# Designing a minibinder for a cis-CaaD-like tautomerase

A tryptophan on a helix marks this site on the target, a tautomerase cis-CaaD-like domain-containing protein. The site also includes several loops and a helix bearing both acidic and basic side chains. All structures and binding effects here are predicted by computation, not measured at the bench.

Target sequence: MPLYTLTTQHGALSSDAKAKLAMELTNLHSDFAGVPKNWVHVVFQDYAPGSGFTAGEPAATAALTLLMRAGRPPEYKRELIQRLWKLFQTATGAPDDQIVIGIQDVPASQAMEMGQVMPDVANE

Starting minibinder, 93 residues: SEAERRMYERAREVLRRAYEAASTAEEFLENLARAAEEEAAEGHEAVAIMLDALANGEWYKRQVIKLWEEERDSPEFLRKVVNLGLELYYNSR

Modelled complex:
């Protein structure tokens, strides 16, 4: 894990743009955190035109959610989000008021990958 | 767990040796990167990933440099670097 879920209006990103963005997200995360690229997962979830809204008005609203294990300091997350913003806005072309990015932390013991659940680090 | 204890003890010993052989933060990071390659070659994947991230991960490398510059003579230095690597490994997987 980490798991990136990208939600955009169908047609906003071509298949090639999605593949490029998935590669760029993987490289960005691996370079920033120093972890192997094969730990990074990226999923796209398109919505139908007419299903996106910003400020109550129809929009091609674009969202990126990162699910990751808890334990990094706020400064780590702030720097990561800032880099993710630049990459995601460049890829989508969406205006500032139609993009949202969020990090969802989970305790390490509440995530499973490769058939394993990891212990919480805080009990050192 | 027993596996976590073995990883901790091995990581601490590798970091101690890297520290003792370094006079600068740059040398310390070079020693960590070399040790990461050696640990990977010996099948110690978890320790290798941790050491490589400390030496080459943009965020973690900066934290290591900061610790070296501010606290390298402190008796707590190695403990803090080990703890940073453990936090990295368990929270990044």

Target residues are always introduced as such, and all others belong to the binder. Each variant is compared with the parent sequence, the best design up to that point, which changes only where stated.

## The loops and the neighboring helices

Can the G57D, S92T variant out-bind the parent sequence?

Result: No, it is predicted to fall far short. In the parent, loop residue G57 lies lightly against target D31 to G34, while S92, in the tail, touches target W39 and hydrogen-bonds to target R72. The variant has no reliable modelled placement, and the two replacements cannot be judged separately.

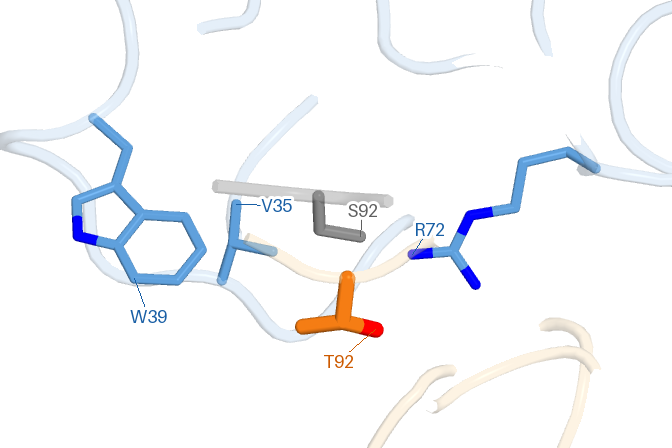
S92T beside target V35, W39 and R72, with the old side chain gray, the new one orange and target residues blue. These views use one predicted model apiece and draw its polar contacts as dashes; a bond that most other predictions lack is treated as absent in the text.

Can Y60H with N91Q be regarded as beneficial for engaging the target?

Result: No, the pair is predicted to be detrimental. Y60, in helix 4, originally rests against target A33 and Y76, and N91, in helix 5, hydrogen-bonds to the backbone of target A70. A smaller ring and a longer amide might disturb these contacts, but the variant's placement is too uncertain to tell.

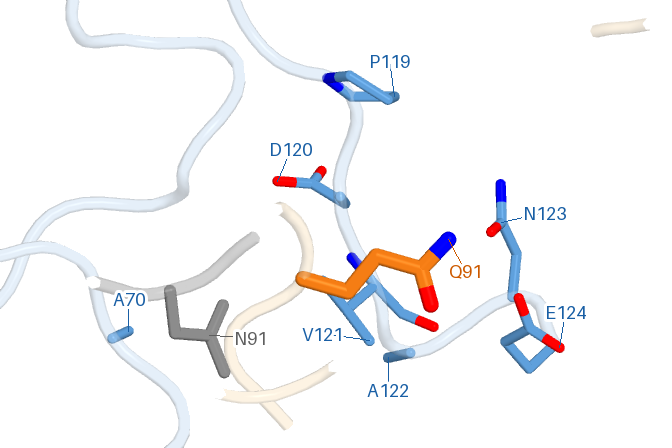
N91Q, with the variant overlaid on the earlier design's pose, near target A70 and P119 to E124.

Consider N91Q with S92W. Does the pair raise, lower or preserve binding?

Result: It roughly preserves predicted binding. Q91 gives up the bond to target A70 but touches and hydrogen-bonds to target R72, while W92 leans on target W39. Y90 loses target M118, and R93 loses its bond to target R69. The tail seems able to accommodate bulk without profiting from it.

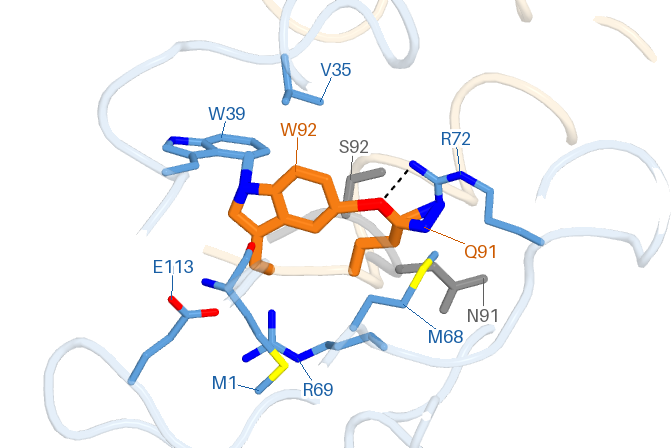
N91Q and S92W among target residues including V35, W39, R69 and R72.

## The start of helix 4 and the tail

Does E58Q tend to improve or spoil binding?

Result: It seems to do neither in the prediction. Q58 keeps the backbone hydrogen bonds from helix 4 to target D31 and F32, and the salt bridge to target R83 becomes a hydrogen bond. A neutral polar partner apparently suffices for that arginine.

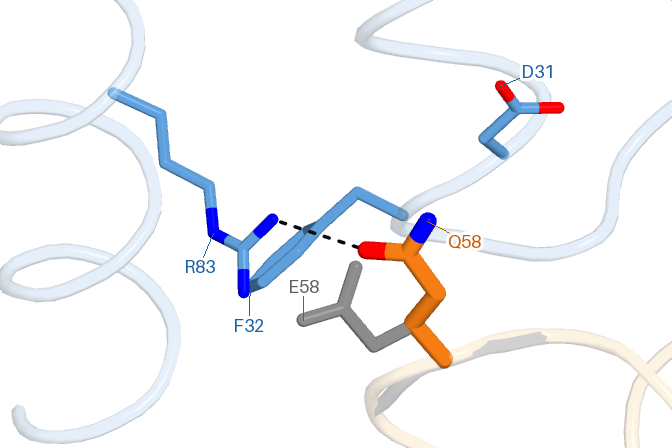
E58Q with target D31, F32 and R83.

Can the R93I variant out-bind the parent sequence?

Result: No, the two are predicted to tie. The terminal R93 lies against target W39 and M118, and its backbone bonds to target R69. I93 holds no steady contact, and Y90 loses target P119. The contacts do not explain why this costs so little.

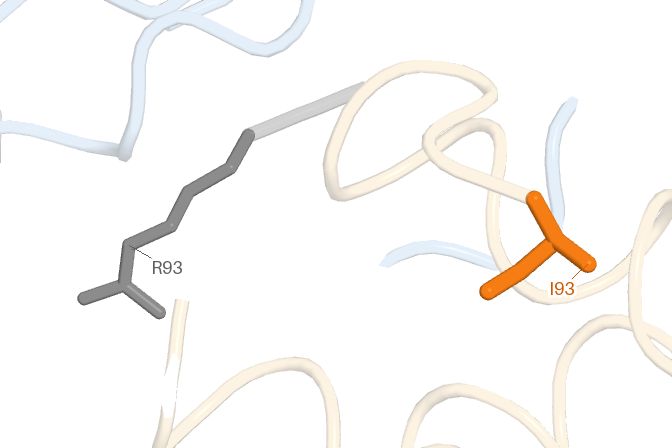
R93I, with the old binder overlaid on the new pose and no target residue close enough to draw.

Can E58P be regarded as beneficial?

Result: No, it is predicted to be highly detrimental, and no dependable bound arrangement emerges. Proline lacks an amide hydrogen and restricts the backbone, so it probably disrupts the backbone pairing with target D31 and F32. It also offers target R83 no polar partner.

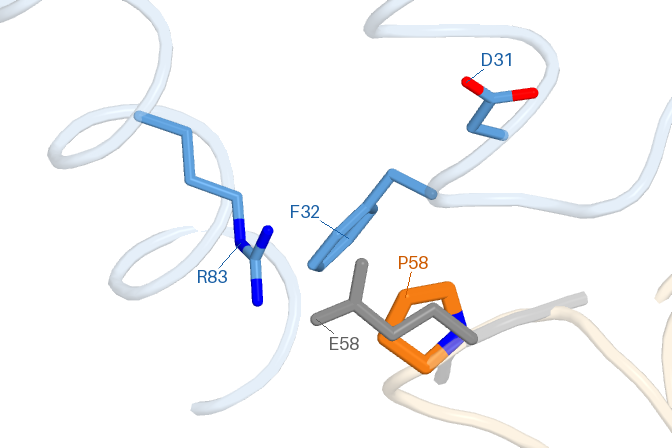
E58P with target D31, F32 and R83.

Consider S92I. Does it raise, lower or preserve binding?

Result: It approximately preserves computed binding. Isoleucine trades serine's hydrogen bond to target R72 for nonpolar contact with target V35 and still touches target W39. Y89 loses target W39 and Y90 loses target M118, so gains and losses may cancel.

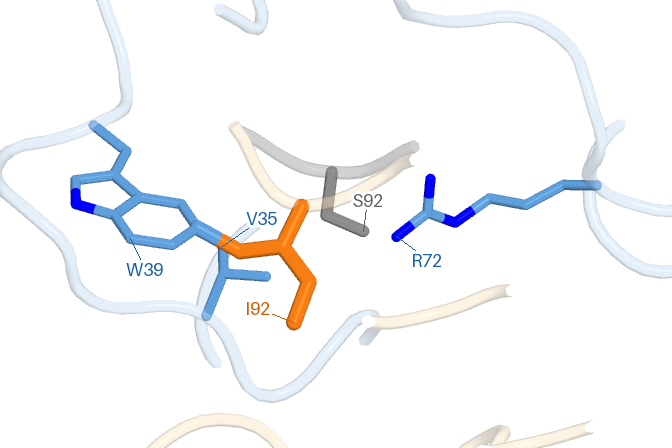
S92I with target V35, W39 and R72.

## The helices facing the target's loops and charged patch

Does Y8K with N91L tend to improve or spoil binding?

Result: It tends to improve predicted binding, and both replacements enter the parent sequence. L91 loses the side-chain bond to target A70 but fits along the target stretch from R69 to R72, keeping its backbone bond to target R72. In helix 1, Y8 had no steady contact and K8 only grazes target E124. Leucine's packing is the likelier cause, though neither replacement is tested alone.

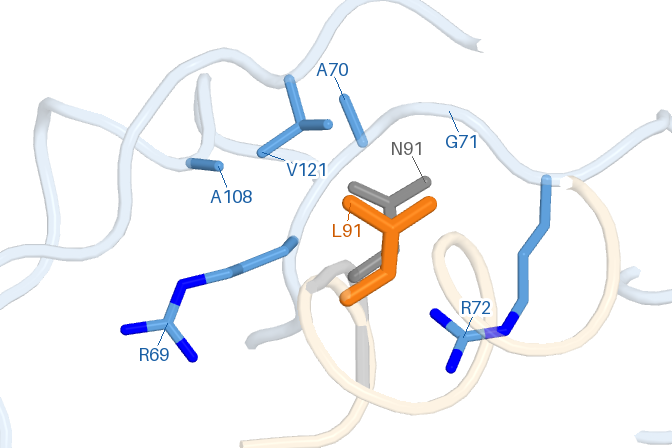
N91L with target R69 to R72, A108 and V121.

Can the A53N variant out-bind this parent sequence?

Result: No, it is predicted to fall far short. Position 53, in helix 3, still meets target G34, but I49 loses target P36 and W39, and E58 no longer rests on target F32. Alanine can sit very close to a glycine, and a larger side chain probably wedges the surfaces apart.

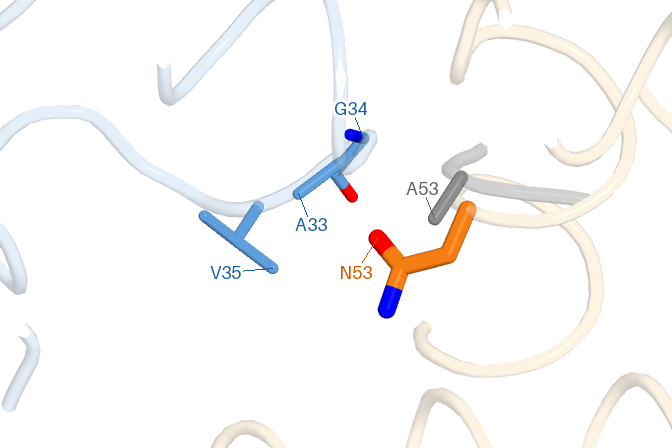
A53N with target A33, G34 and V35.

Can E58M with R62Y be regarded as beneficial?

Result: No, the pair is computed to be strongly detrimental. Helix 4 loses its salt bridges, from E58 to target R83 and from R62 to target E79. M58 keeps the backbone bonds and touches target F32 and R83, while Y62 finds no lasting partner. Lost charge pairing is a plausible cause.

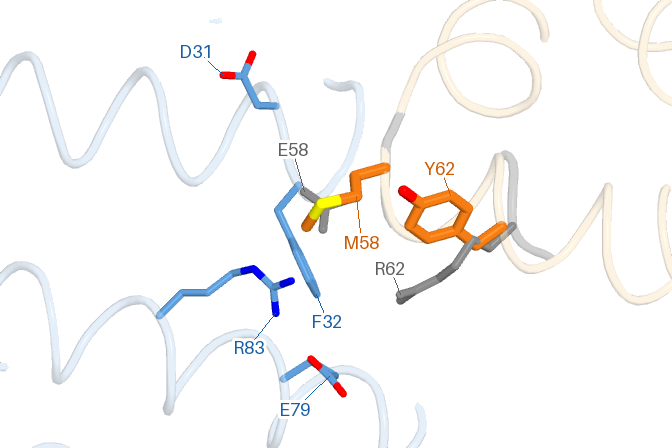
E58M and R62Y with target D31, F32, E79 and R83.

Consider R62V. Does it raise, lower or preserve binding?

Result: It sharply lowers predicted binding. Short, uncharged valine cannot pair with target E79, and Y60, Y89 and Y90 each lose packing. The salt bridge appears to outweigh any repulsion between R62 and nearby target R83.

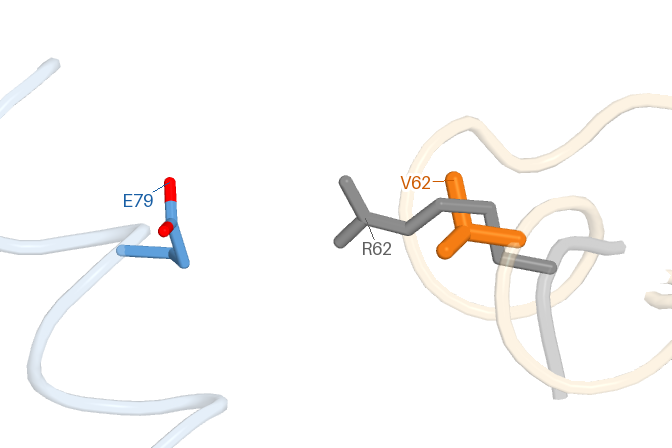
R62V with target E79.

Does R93I, now in the parent carrying K8 and L91, tend to improve or spoil binding?

Result: It tends to spoil modelled binding. I93 touches target E113 and M114 instead of target W39, R69 and M118, and Y60, Y89 and Y90 again lose packing. A replacement that is neutral in one background can be costly in another.

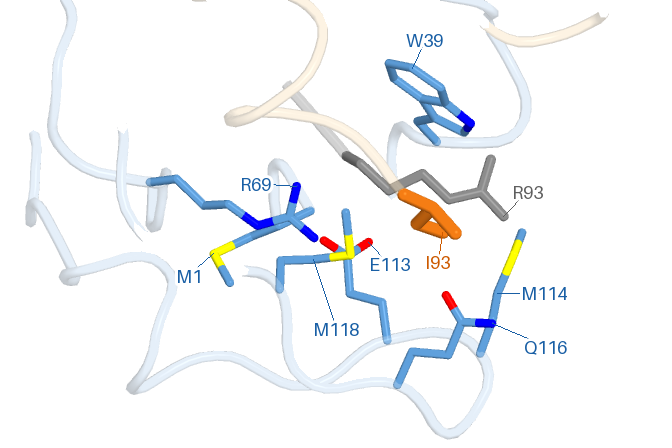
R93I among target residues including W39, R69, E113, M114 and M118.

Can the Y60F variant out-bind the parent sequence?

Result: No, it is expected to fall short. In this parent, Y60 hydrogen-bonds to target R72. Phenylalanine touches target A33 and R72 but loses that bond and the contact with target Y76, and the backbone bond from L91 to target R72 also goes. The hydroxyl may help position the arginine.

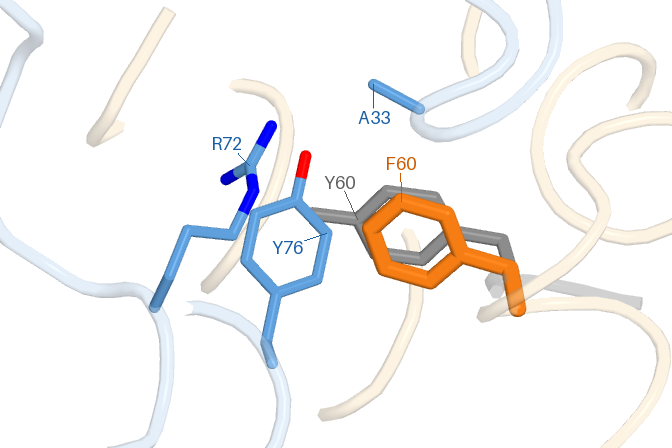
Y60F with target A33, R72 and Y76.

## Around the target's G34 loop

Can A53F be regarded as beneficial?

Result: No, it is predicted to be severely detrimental. The ring reaches beyond target G34 to target V35 and W39, but I49, E58 and Y89 each lose packing. Since polar asparagine and nonpolar phenylalanine both fare badly, size is the likely problem.

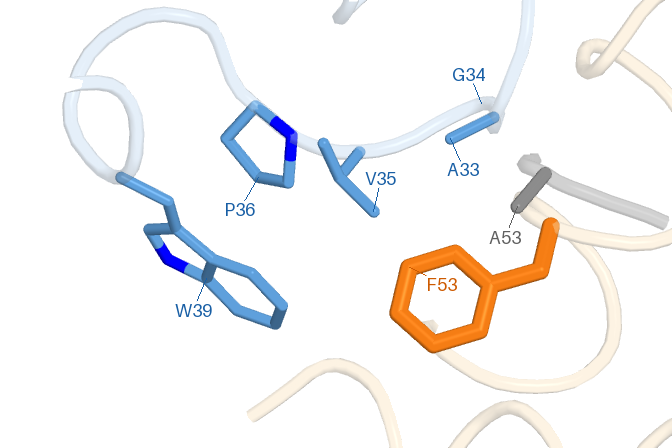
A53F with target A33 to P36 and W39.

Consider G57L. Does it raise, lower or preserve binding?

Result: It greatly lowers predicted binding, leaving no trustworthy model of the complex. Glycine may permit the close approach to target D31 to G34, or a turn that other residues resist. Either would also fit the earlier variant containing G57D.

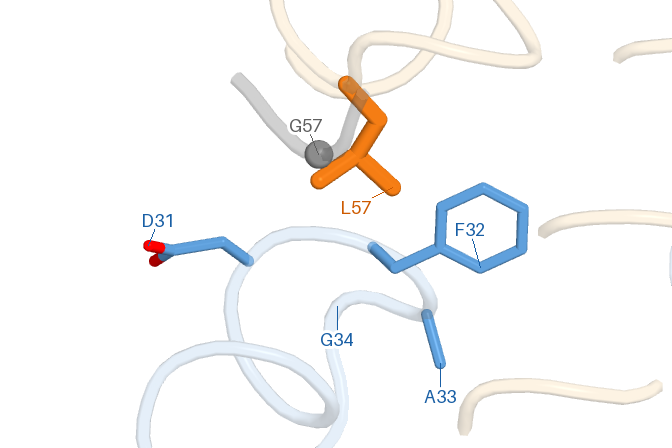
G57L with target D31, F32, A33 and G34.

Does S92G tend to improve or spoil binding?

Result: It improves predicted binding by a large margin and joins the parent sequence. Serine rested on target V35 and W39 and bonded to target R72, whereas glycine only brushes them. E87 gains contact with target R72, while Y60 loses its bond to it. These contacts do not readily explain the gain, but a more flexible backbone may let the tail settle better.

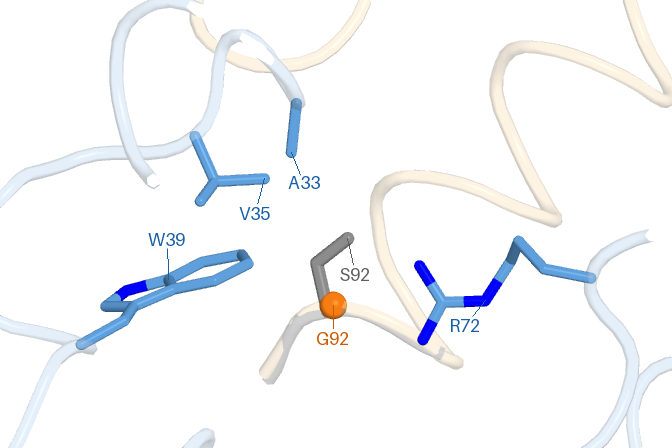
S92G with target A33, V35, W39 and R72.

## Along helices 5 and 4

Can the N83D variant out-bind the parent sequence?

Result: No, it is computed to fall short. N83, in helix 5, hydrogen-bonds to the backbone of target E124, while D83 has no stable contact. Aspartate lacks the amide's hydrogen-bond donor and may be repelled by the target's acidic end.

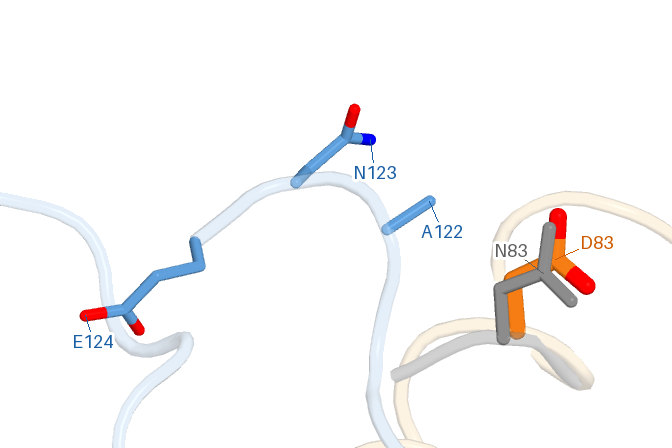
N83D with target A122, N123 and E124.

Can L88I be regarded as beneficial?

Result: Yes, it is predicted to be beneficial, and it is carried forward. Both side chains only skim target V35 and W39, so the effect is probably indirect. Y89 shifts from target W39 to target M118, Y90 gains target P119, and R93 gains target E113. N83 loses its bond to target E124, suggesting that this bond is dispensable.

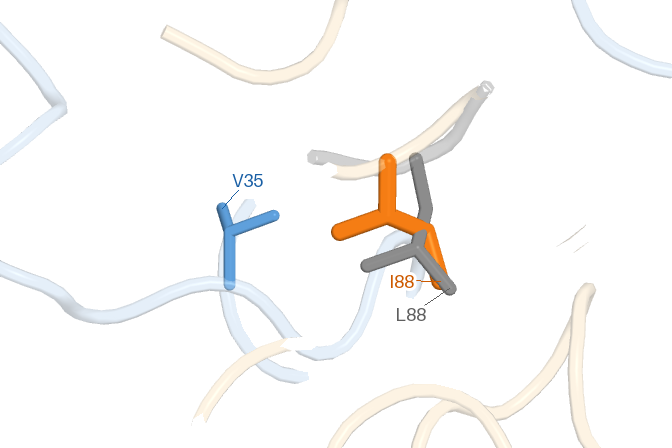
L88I with target V35.

Consider R62P. Does it raise, lower or preserve binding?

Result: It steeply lowers predicted binding. The salt bridge to target E79 disappears, and E58 comes close to the like-charged target D31. A new salt bridge from R12 to target E124 does not compensate. Proline may also distort helix 4, although R62V suggests that losing arginine is damaging enough.

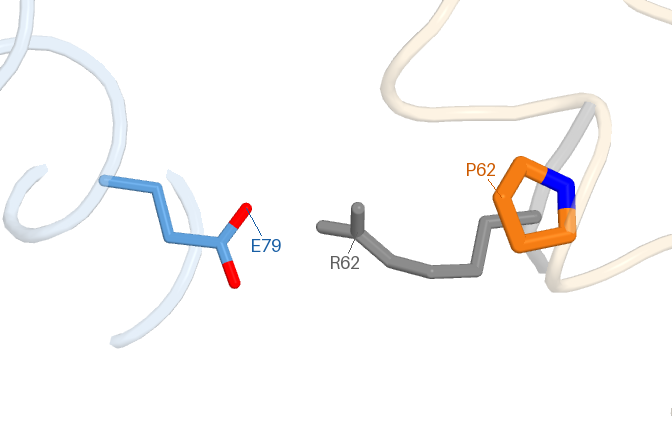
R62P with target E79.

## The whole interface

The best design carries Y8K, L88I, N91L and S92G. It is predicted to bind far better than the start, with a confidently modelled interface.

Final sequence: SEAERRMKERAREVLRRAYEAASTAEEFLENLARAAEEEAAEGHEAVAIMLDALANGEWYKRQVIKLWEEERDSPEFLRKVVNLGLEIYYLGR

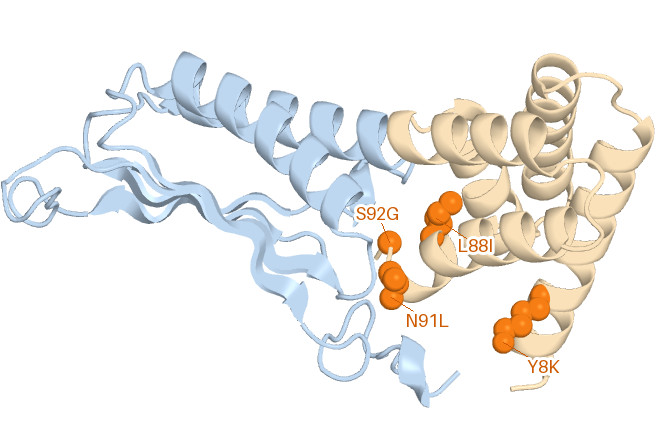
The final complex, with the target pale blue, the binder pale orange and the side chains that differ from the start as orange spheres.

The predictions favor a binder that approaches the target's G34 loop with very small residues, A53 and G57, while nonpolar I49 covers target P36 and W39. In helix 4, they favor backbone bonds from positions 58 and 59 to the target's D31 and F32 segment, with glutamate or glutamine at 58 facing target R83. The broad ring of W59 lies against target F32 and Y76, tyrosine is preferred to phenylalanine at 60, and arginine at 62 pairs with target E79.

Toward the binder's end, they favor isoleucine at 88, tyrosines at 89 and 90 against target M118, and leucine at 91 (tested only alongside K8) against target R69, G71 and R72, followed by glycine at 92 and arginine at 93. They disfavor larger side chains at 53 or 57, proline at 58, aspartate at 83 and loss of the arginine at 62.